# Nanobody mutations at the surface of a HIT family protein

Target, a HIT family protein from an unclassified Paenibacillus: MKSIYNLINLKEIEMENCEYCNIILEHQKVLIENDHCKYLQLLKPEIEGSGIIIPKEHRETVFDLSEEEWNSTLSLLKEIKVILDRDIKPDGYNVGWNCGSVGGQHVFHAHMHVIPRF

Starting nanobody, numbered sequentially rather than by an antibody scheme: EVQLVESGGGLVQAGDSLRLSCTASGRISSSSAIAWFRQAPGKEREFVSVIHLGDGYTDYADSVRGRFSISADSAKNTVYLQMNSLKPEDTAVYYCAVIGPDGFGGPDEPGYYAHWGQGTQVTVSS

Predicted complex (target, then binder):
């Protein structure tokens, strides 16, 4: 039988190993943040200007976001669109969330993809 | 840039087993997704199996479920596809693929993956 201490330790280990809780500087940089969210721009993207918006708190999927985190996500998305429209002038975007392994999620810290299209 | 090399293909008889290997050059993220696809002559490339290195999730196409198994050896930077009870309809070029940092969509779709190997031929005679 696992103790409450063991459950707390598993959570802390999960957060320590999360690459969005612990930003890997070789892969991405925090370009902008607000009260509840960060925008990470990929340094070596397959598609120019690709990045993600993440909550600062470790949430598994978009369904776990608070209302404040949702509002912060929208605000940051609007700021990012202005920057990307100015800097790389895409013709459009894919914006969305992969949720759960079957849905294509492979990092279990909620992240909204922001993918410019040309 | 990651490069992928498949090996282990060949000619076998129906009912035989075969193990394919996909070895990556360069670092693969511990949270990456790696898949096998196959393409028979005159057909579209079809999903076979996927493994997520981070959480251990695996999935299989219905046509191979129960006969194929996917696994990974991170020390060798290699993913394996163990193919048992092979059938002539398994004849195809088998490709491995890895998700790029901006992978979006379903893991059973080719567009989800950024980097592809050159393929290894598997031929199953009746």

All structures and binding effects here are model predictions, and experiments might show something different.

## The CDR loops around target N98 and H106

Design 1, S31A/D55T/I99L/P107T, was predicted to impair binding relative to its parent, the best design so far and here the starting nanobody. In the parent, binder S31 and D55 hydrogen-bonded to target E19 and S101, respectively, and D55 also lay against target F108. In CDR3, I99 and P107 rested on target H106 and G104. The mutant could not be placed reliably on the target, and no single mutation could be blamed.

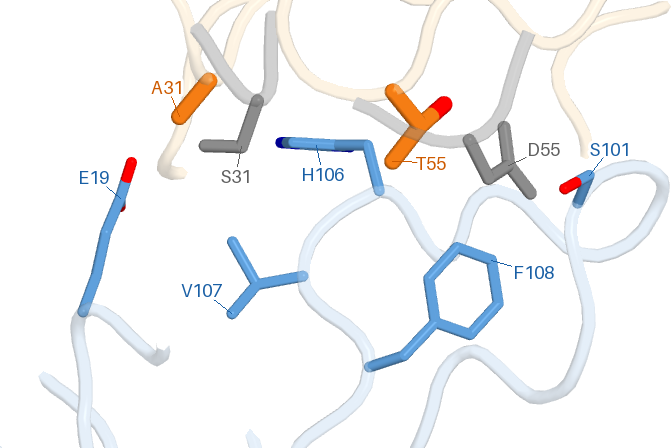
S31A and D55T near target E19, S101 and F108, with old side chains gray, new ones orange and target residues blue. Only one of the repeated predictions is pictured each time, with dashes for its possible hydrogen bonds; the text counts only contacts that most of the models share.

With G100R in design 2, predicted affinity decreased. Binder G100 in CDR3 had made no persistent target contact, and the arginine variant had no dependable pose, so contacts did not explain the result. The loop may have needed glycine's small size or backbone freedom.

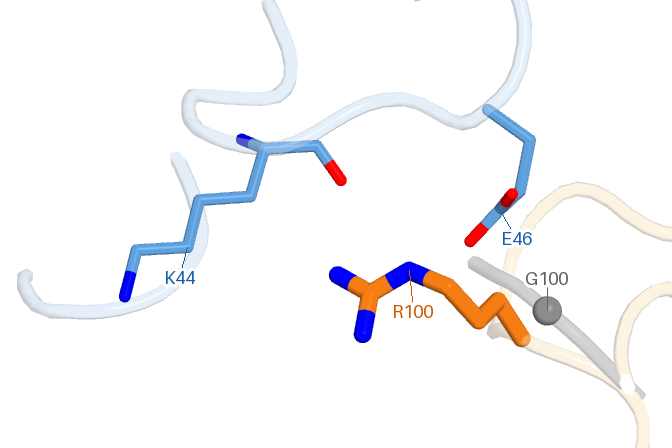
G100R laid onto the parent's pose, with target K44 and E46.

Design 3 carried G105R, which was predicted to impair binding. The backbone of binder G105 had hydrogen-bonded to target N98, whereas the mutant's placement was uncertain. Such a close backbone approach probably left little room for a side chain.

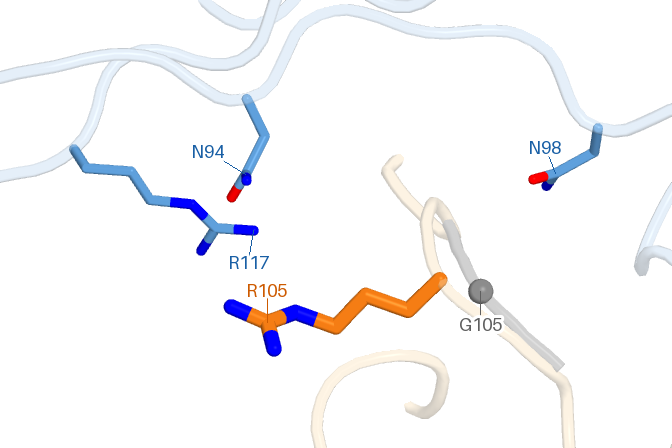
G105R with target N94, N98 and R117.

## CDR3 against target E46, G104 and L42

H115F, in design 4, left predicted affinity essentially unchanged. Binder H115 had hydrogen-bonded to target E46. Phenylalanine, which has no polar ring atoms, made no lasting contact, and binder D102 now sat near the like charge of E46. The histidine bond thus appeared dispensable, and the parent was kept.

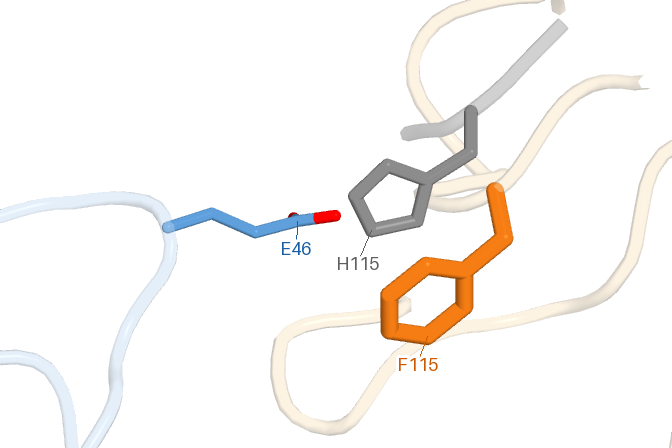
H115F beside target E46.

Predicted affinity decreased with Y112G in design 5. Binder Y112 had lain against target G104 and hydrogen-bonded to its backbone. Glycine removed both ring and hydroxyl, and no reliable complex emerged. A target glycine leaves its backbone exposed, which plausibly suited a flat ring with a polar tip.

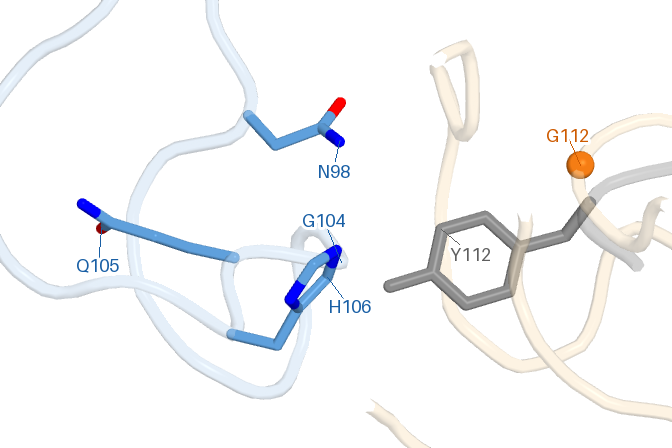
Y112G with target N98, G104, Q105 and H106.

Design 6, P101A, made little difference to predicted binding. Alanine kept the proline's nonpolar contact with target L42, and binder P107 gained one with target V102. The proline ring seemed unnecessary at this position.

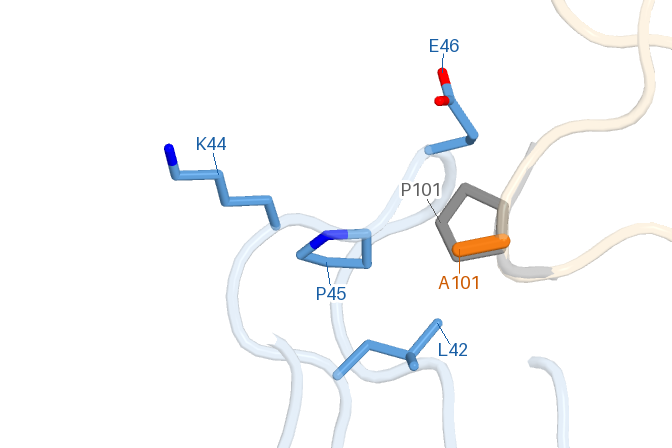
P101A with target L42, K44, P45 and E46.

P101Y in design 7 also had no clear effect on predicted affinity. Tyrosine retained the contact with target L42 and reached target H27, touching it and forming a hydrogen bond, while binder D55 lost contact with target F108. Position 101 evidently accepted both small and large side chains, but neither mutation was carried forward.

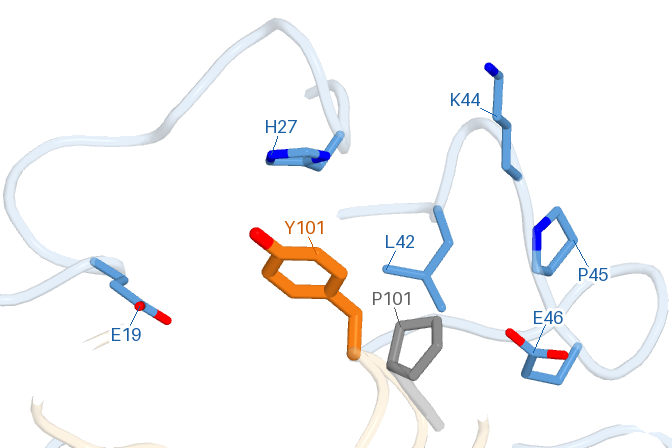
P101Y with target H27, L42 and neighboring residues.

## CDR1 and the other loops near target H106 and E19

In design 8, A33P was predicted to improve binding. Binder A33 in CDR1 had made no consistent target contact, but proline settled against target H106. Binder R27 also gained contact and a hydrogen bond with target H27, while the bond from binder S31 to target E19 and the contact of binder D55 with target F108 disappeared. The proline probably helped by offering the histidine a nonpolar surface, and perhaps by restraining CDR1. This design became the parent.

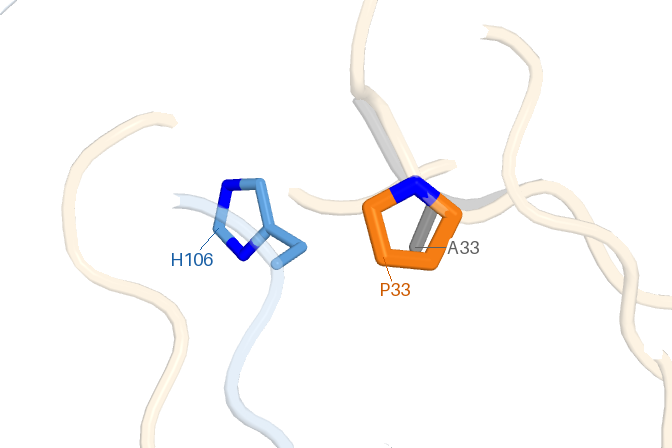
A33P beside target H106.

Design 9 combined H52F/G54N/I99A/P101E, and predicted affinity stayed about level. In CDR2, F52 kept the histidine's contacts with target S101 and H106 and added target G104, while N54 bonded to the H106 backbone, where glycine had made no steady contact. In CDR3, A99 only grazed H106, against which isoleucine had rested. Binder E101 kept the contact with target L42 and hydrogen-bonded to target Q28, but approached the negative charge of target E19.

Elsewhere, binder D55 and Y112 gained bonds to target S101 and H106, respectively, and binder F104 shifted from target W97 and N98 toward N94. Gains and losses may have cancelled, and the set was not retained.

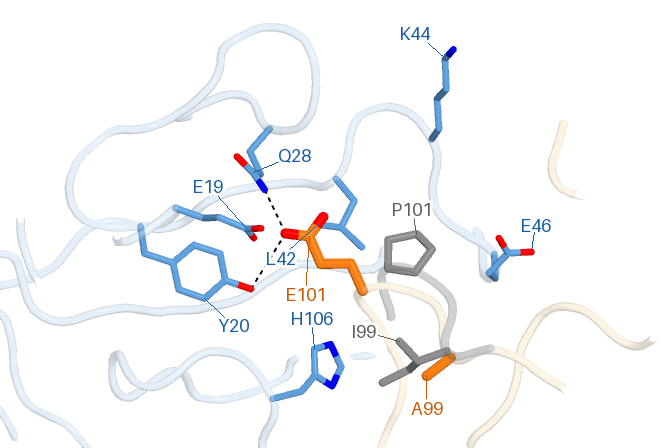
P101E and I99A with target E19, Q28, L42 and H106.

G105V in design 10 caused a large decrease in predicted affinity. The parent's backbone bond from binder G105 to target N98 gave way to a complex that could not be modelled with confidence. Since a branched nonpolar residue and a long charged one had both fared poorly, the likely requirement was glycine itself, for its compactness or its backbone angles.

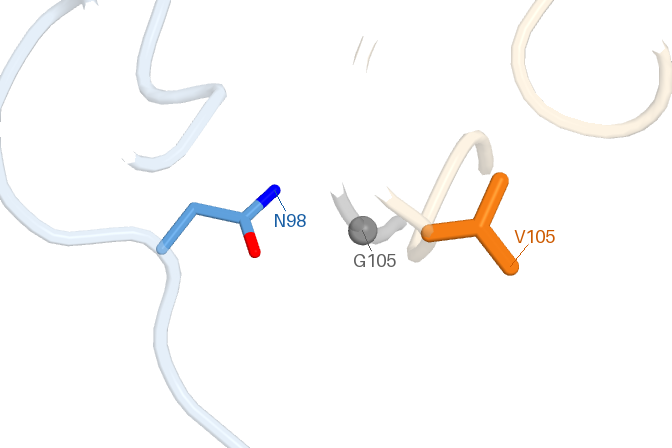
G105V beside target N98.

Design 11, Y112F, was predicted to impair binding. The ring still lay against target G104, but without the hydroxyl the bond to that residue's backbone was gone. Binder R27 also lost target H27, and binder S29 lost a bond to target E19, although binder D55 gained one to target S101. Together with Y112G, this suggested that the hydroxyl mattered and a ring alone was insufficient.

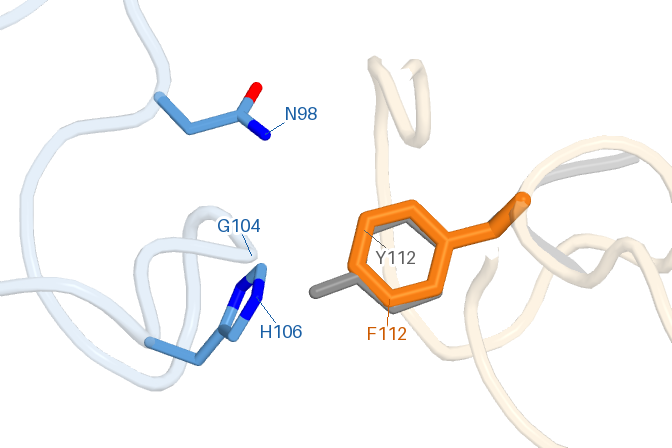
Y112F with target N98, G104 and H106.

Predicted binding hardly moved with S29L in design 12. Serine in CDR1 had hydrogen-bonded to target E19, whereas leucine merely brushed target E19 and H27, and binder R27 lost its hold on H27. These polar CDR1 contacts seemed to contribute little, and the parent remained design 8.

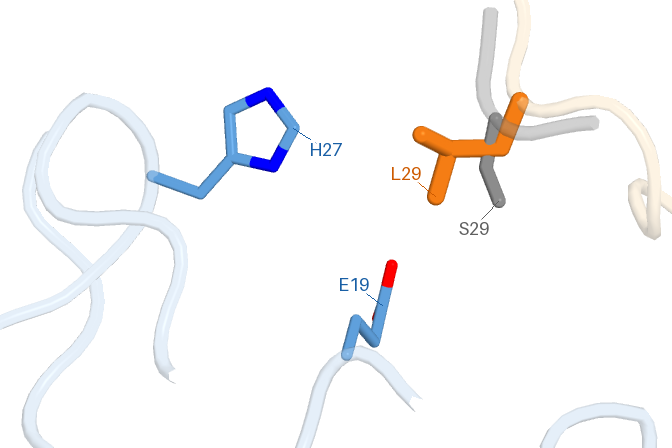
S29L near target E19 and H27.

## CDR2 and CDR3 around target V102, H113 and Q28

For design 13, R27G/Y57N/G103N/Y112R, predicted affinity decreased sharply. In the parent, binder R27 bonded to target H27, binder Y57 covered target S101 and V102, binder G103 lightly touched target N98 and H113, and binder Y112 bonded to target G104. The mutant had no trustworthy pose. Losing Y112 fitted the earlier results, but removing the Y57 ring or crowding position 103 could also have contributed.

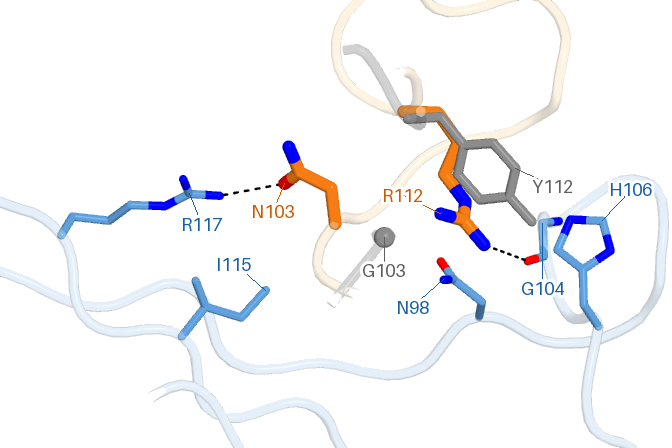
Y112R and G103N with target N98, G104, H106 and I115.

Design 14, H52Y/P101N/F104W/P107L, was predicted to impair binding severely. Binder F104 had nestled among target G96, W97, N98, H113 and I115. Binder H52 had met target S101 and H106, binder P101 target L42, and binder P107 target V102 and G104. With no reliable mutant structure, the cause was unresolved. Larger side chains at 52, 104 or 107 may have overfilled close-fitting sites, but none was tested alone.

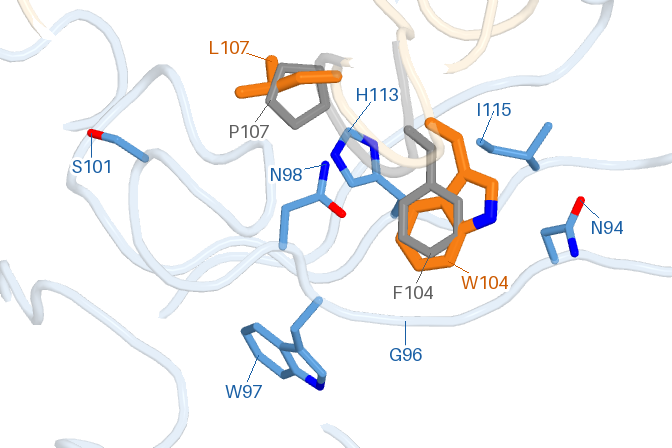
F104W and P107L with target G96, W97, N98, S101, H113 and I115.

Y57W in design 15 increased predicted affinity. Tryptophan in CDR2 lay against the same target residues as tyrosine, S101 and V102, and its broader ring may have covered this helical patch more fully. CDR3 contacts shifted too: binder P101 gained target E46, and binder D102 gained target P45 but lost target L42 and its bond to target S50. Binder S29 lost its bond to target E19. This design, carrying A33P/Y57W, became the parent.

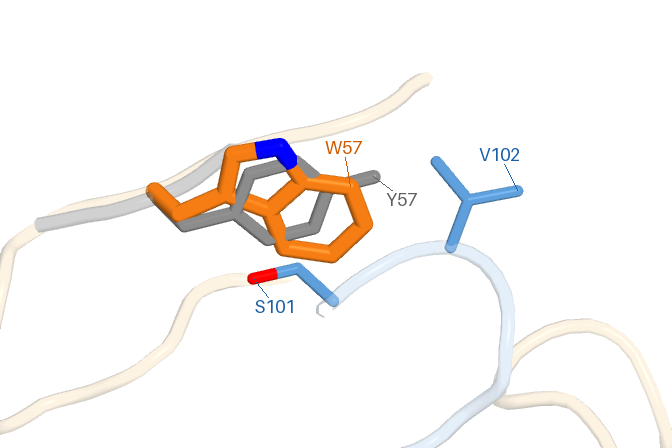
Y57W with target S101 and V102.

Design 16 added I99A/P101E/G106P/A114G in CDR3 and was predicted to improve binding. Binder A99 gave up isoleucine's contact with target H106, and binder G114 only skimmed target E46, which alanine had rested against. Binder E101 no longer met E46 as proline had, but kept target L42 and bonded to target Q28, despite the nearby like charge of target E19. Binder P106, like the glycine before it, scarcely reached target V102 and G103. Binder D102 regained target L42 and its bond to target S50.

Proline may have stiffened the loop in a favorable shape, but no mutation could be credited alone, particularly as I99A/P101E had also appeared in the neutral design 9. All four were kept.

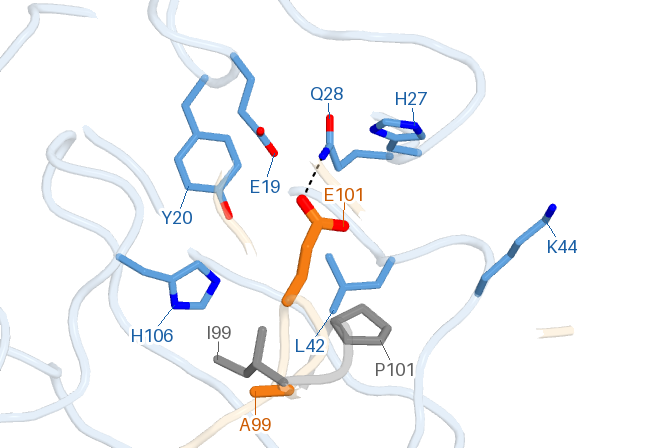
P101E and I99A with target E19, Q28, L42 and H106.

## What the target wants from a binder

Design 16 was the best overall, with a confidently modelled interface and a large increase in predicted affinity over the start. It carried A33P/Y57W/I99A/P101E/G106P/A114G.

Final sequence: EVQLVESGGGLVQAGDSLRLSCTASGRISSSSPIAWFRQAPGKEREFVSVIHLGDGWTDYADSVRGRFSISADSAKNTVYLQMNSLKPEDTAVYYCAVAGEDGFGPPDEPGYYGHWGQGTQVTVSS

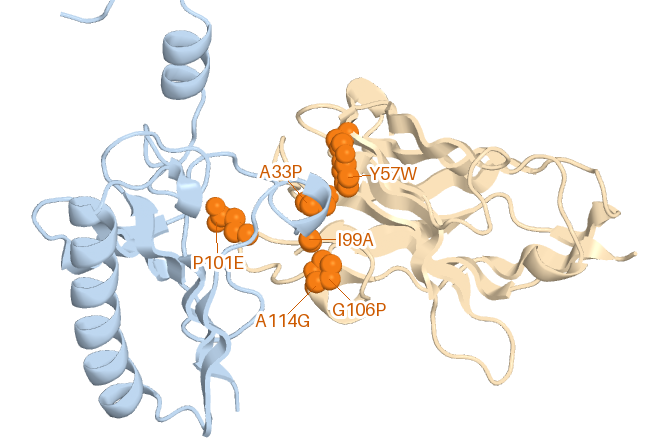
The final complex, with the target pale blue, the binder pale orange and side chains that differ from the start as orange spheres.

The predictions favored an interface centered on CDR3. Binder D102 hydrogen-bonded to target S50 and the backbone of target E46 and I47, while binder F104 fitted among target N94, G96, H113 and I115. Neither was mutated alone, so their importance was inferred from contacts. Binder G103 and G105 brought their backbones up to target N98, and binder Y112 supplied a ring and hydroxyl for target G104 and H106.

In the other loops, the predictions favored proline at binder position 33 against target H106 and tryptophan at binder position 57 over target S101 and V102. Binder position 101, beside target L42, accepted varied side chains, and the hydrogen bonds from binder positions 29 and 115 appeared optional. The changes to avoid, according to the predictions, were a side chain at binder position 105, arginine at 100, and loss of the tyrosine hydroxyl at 112.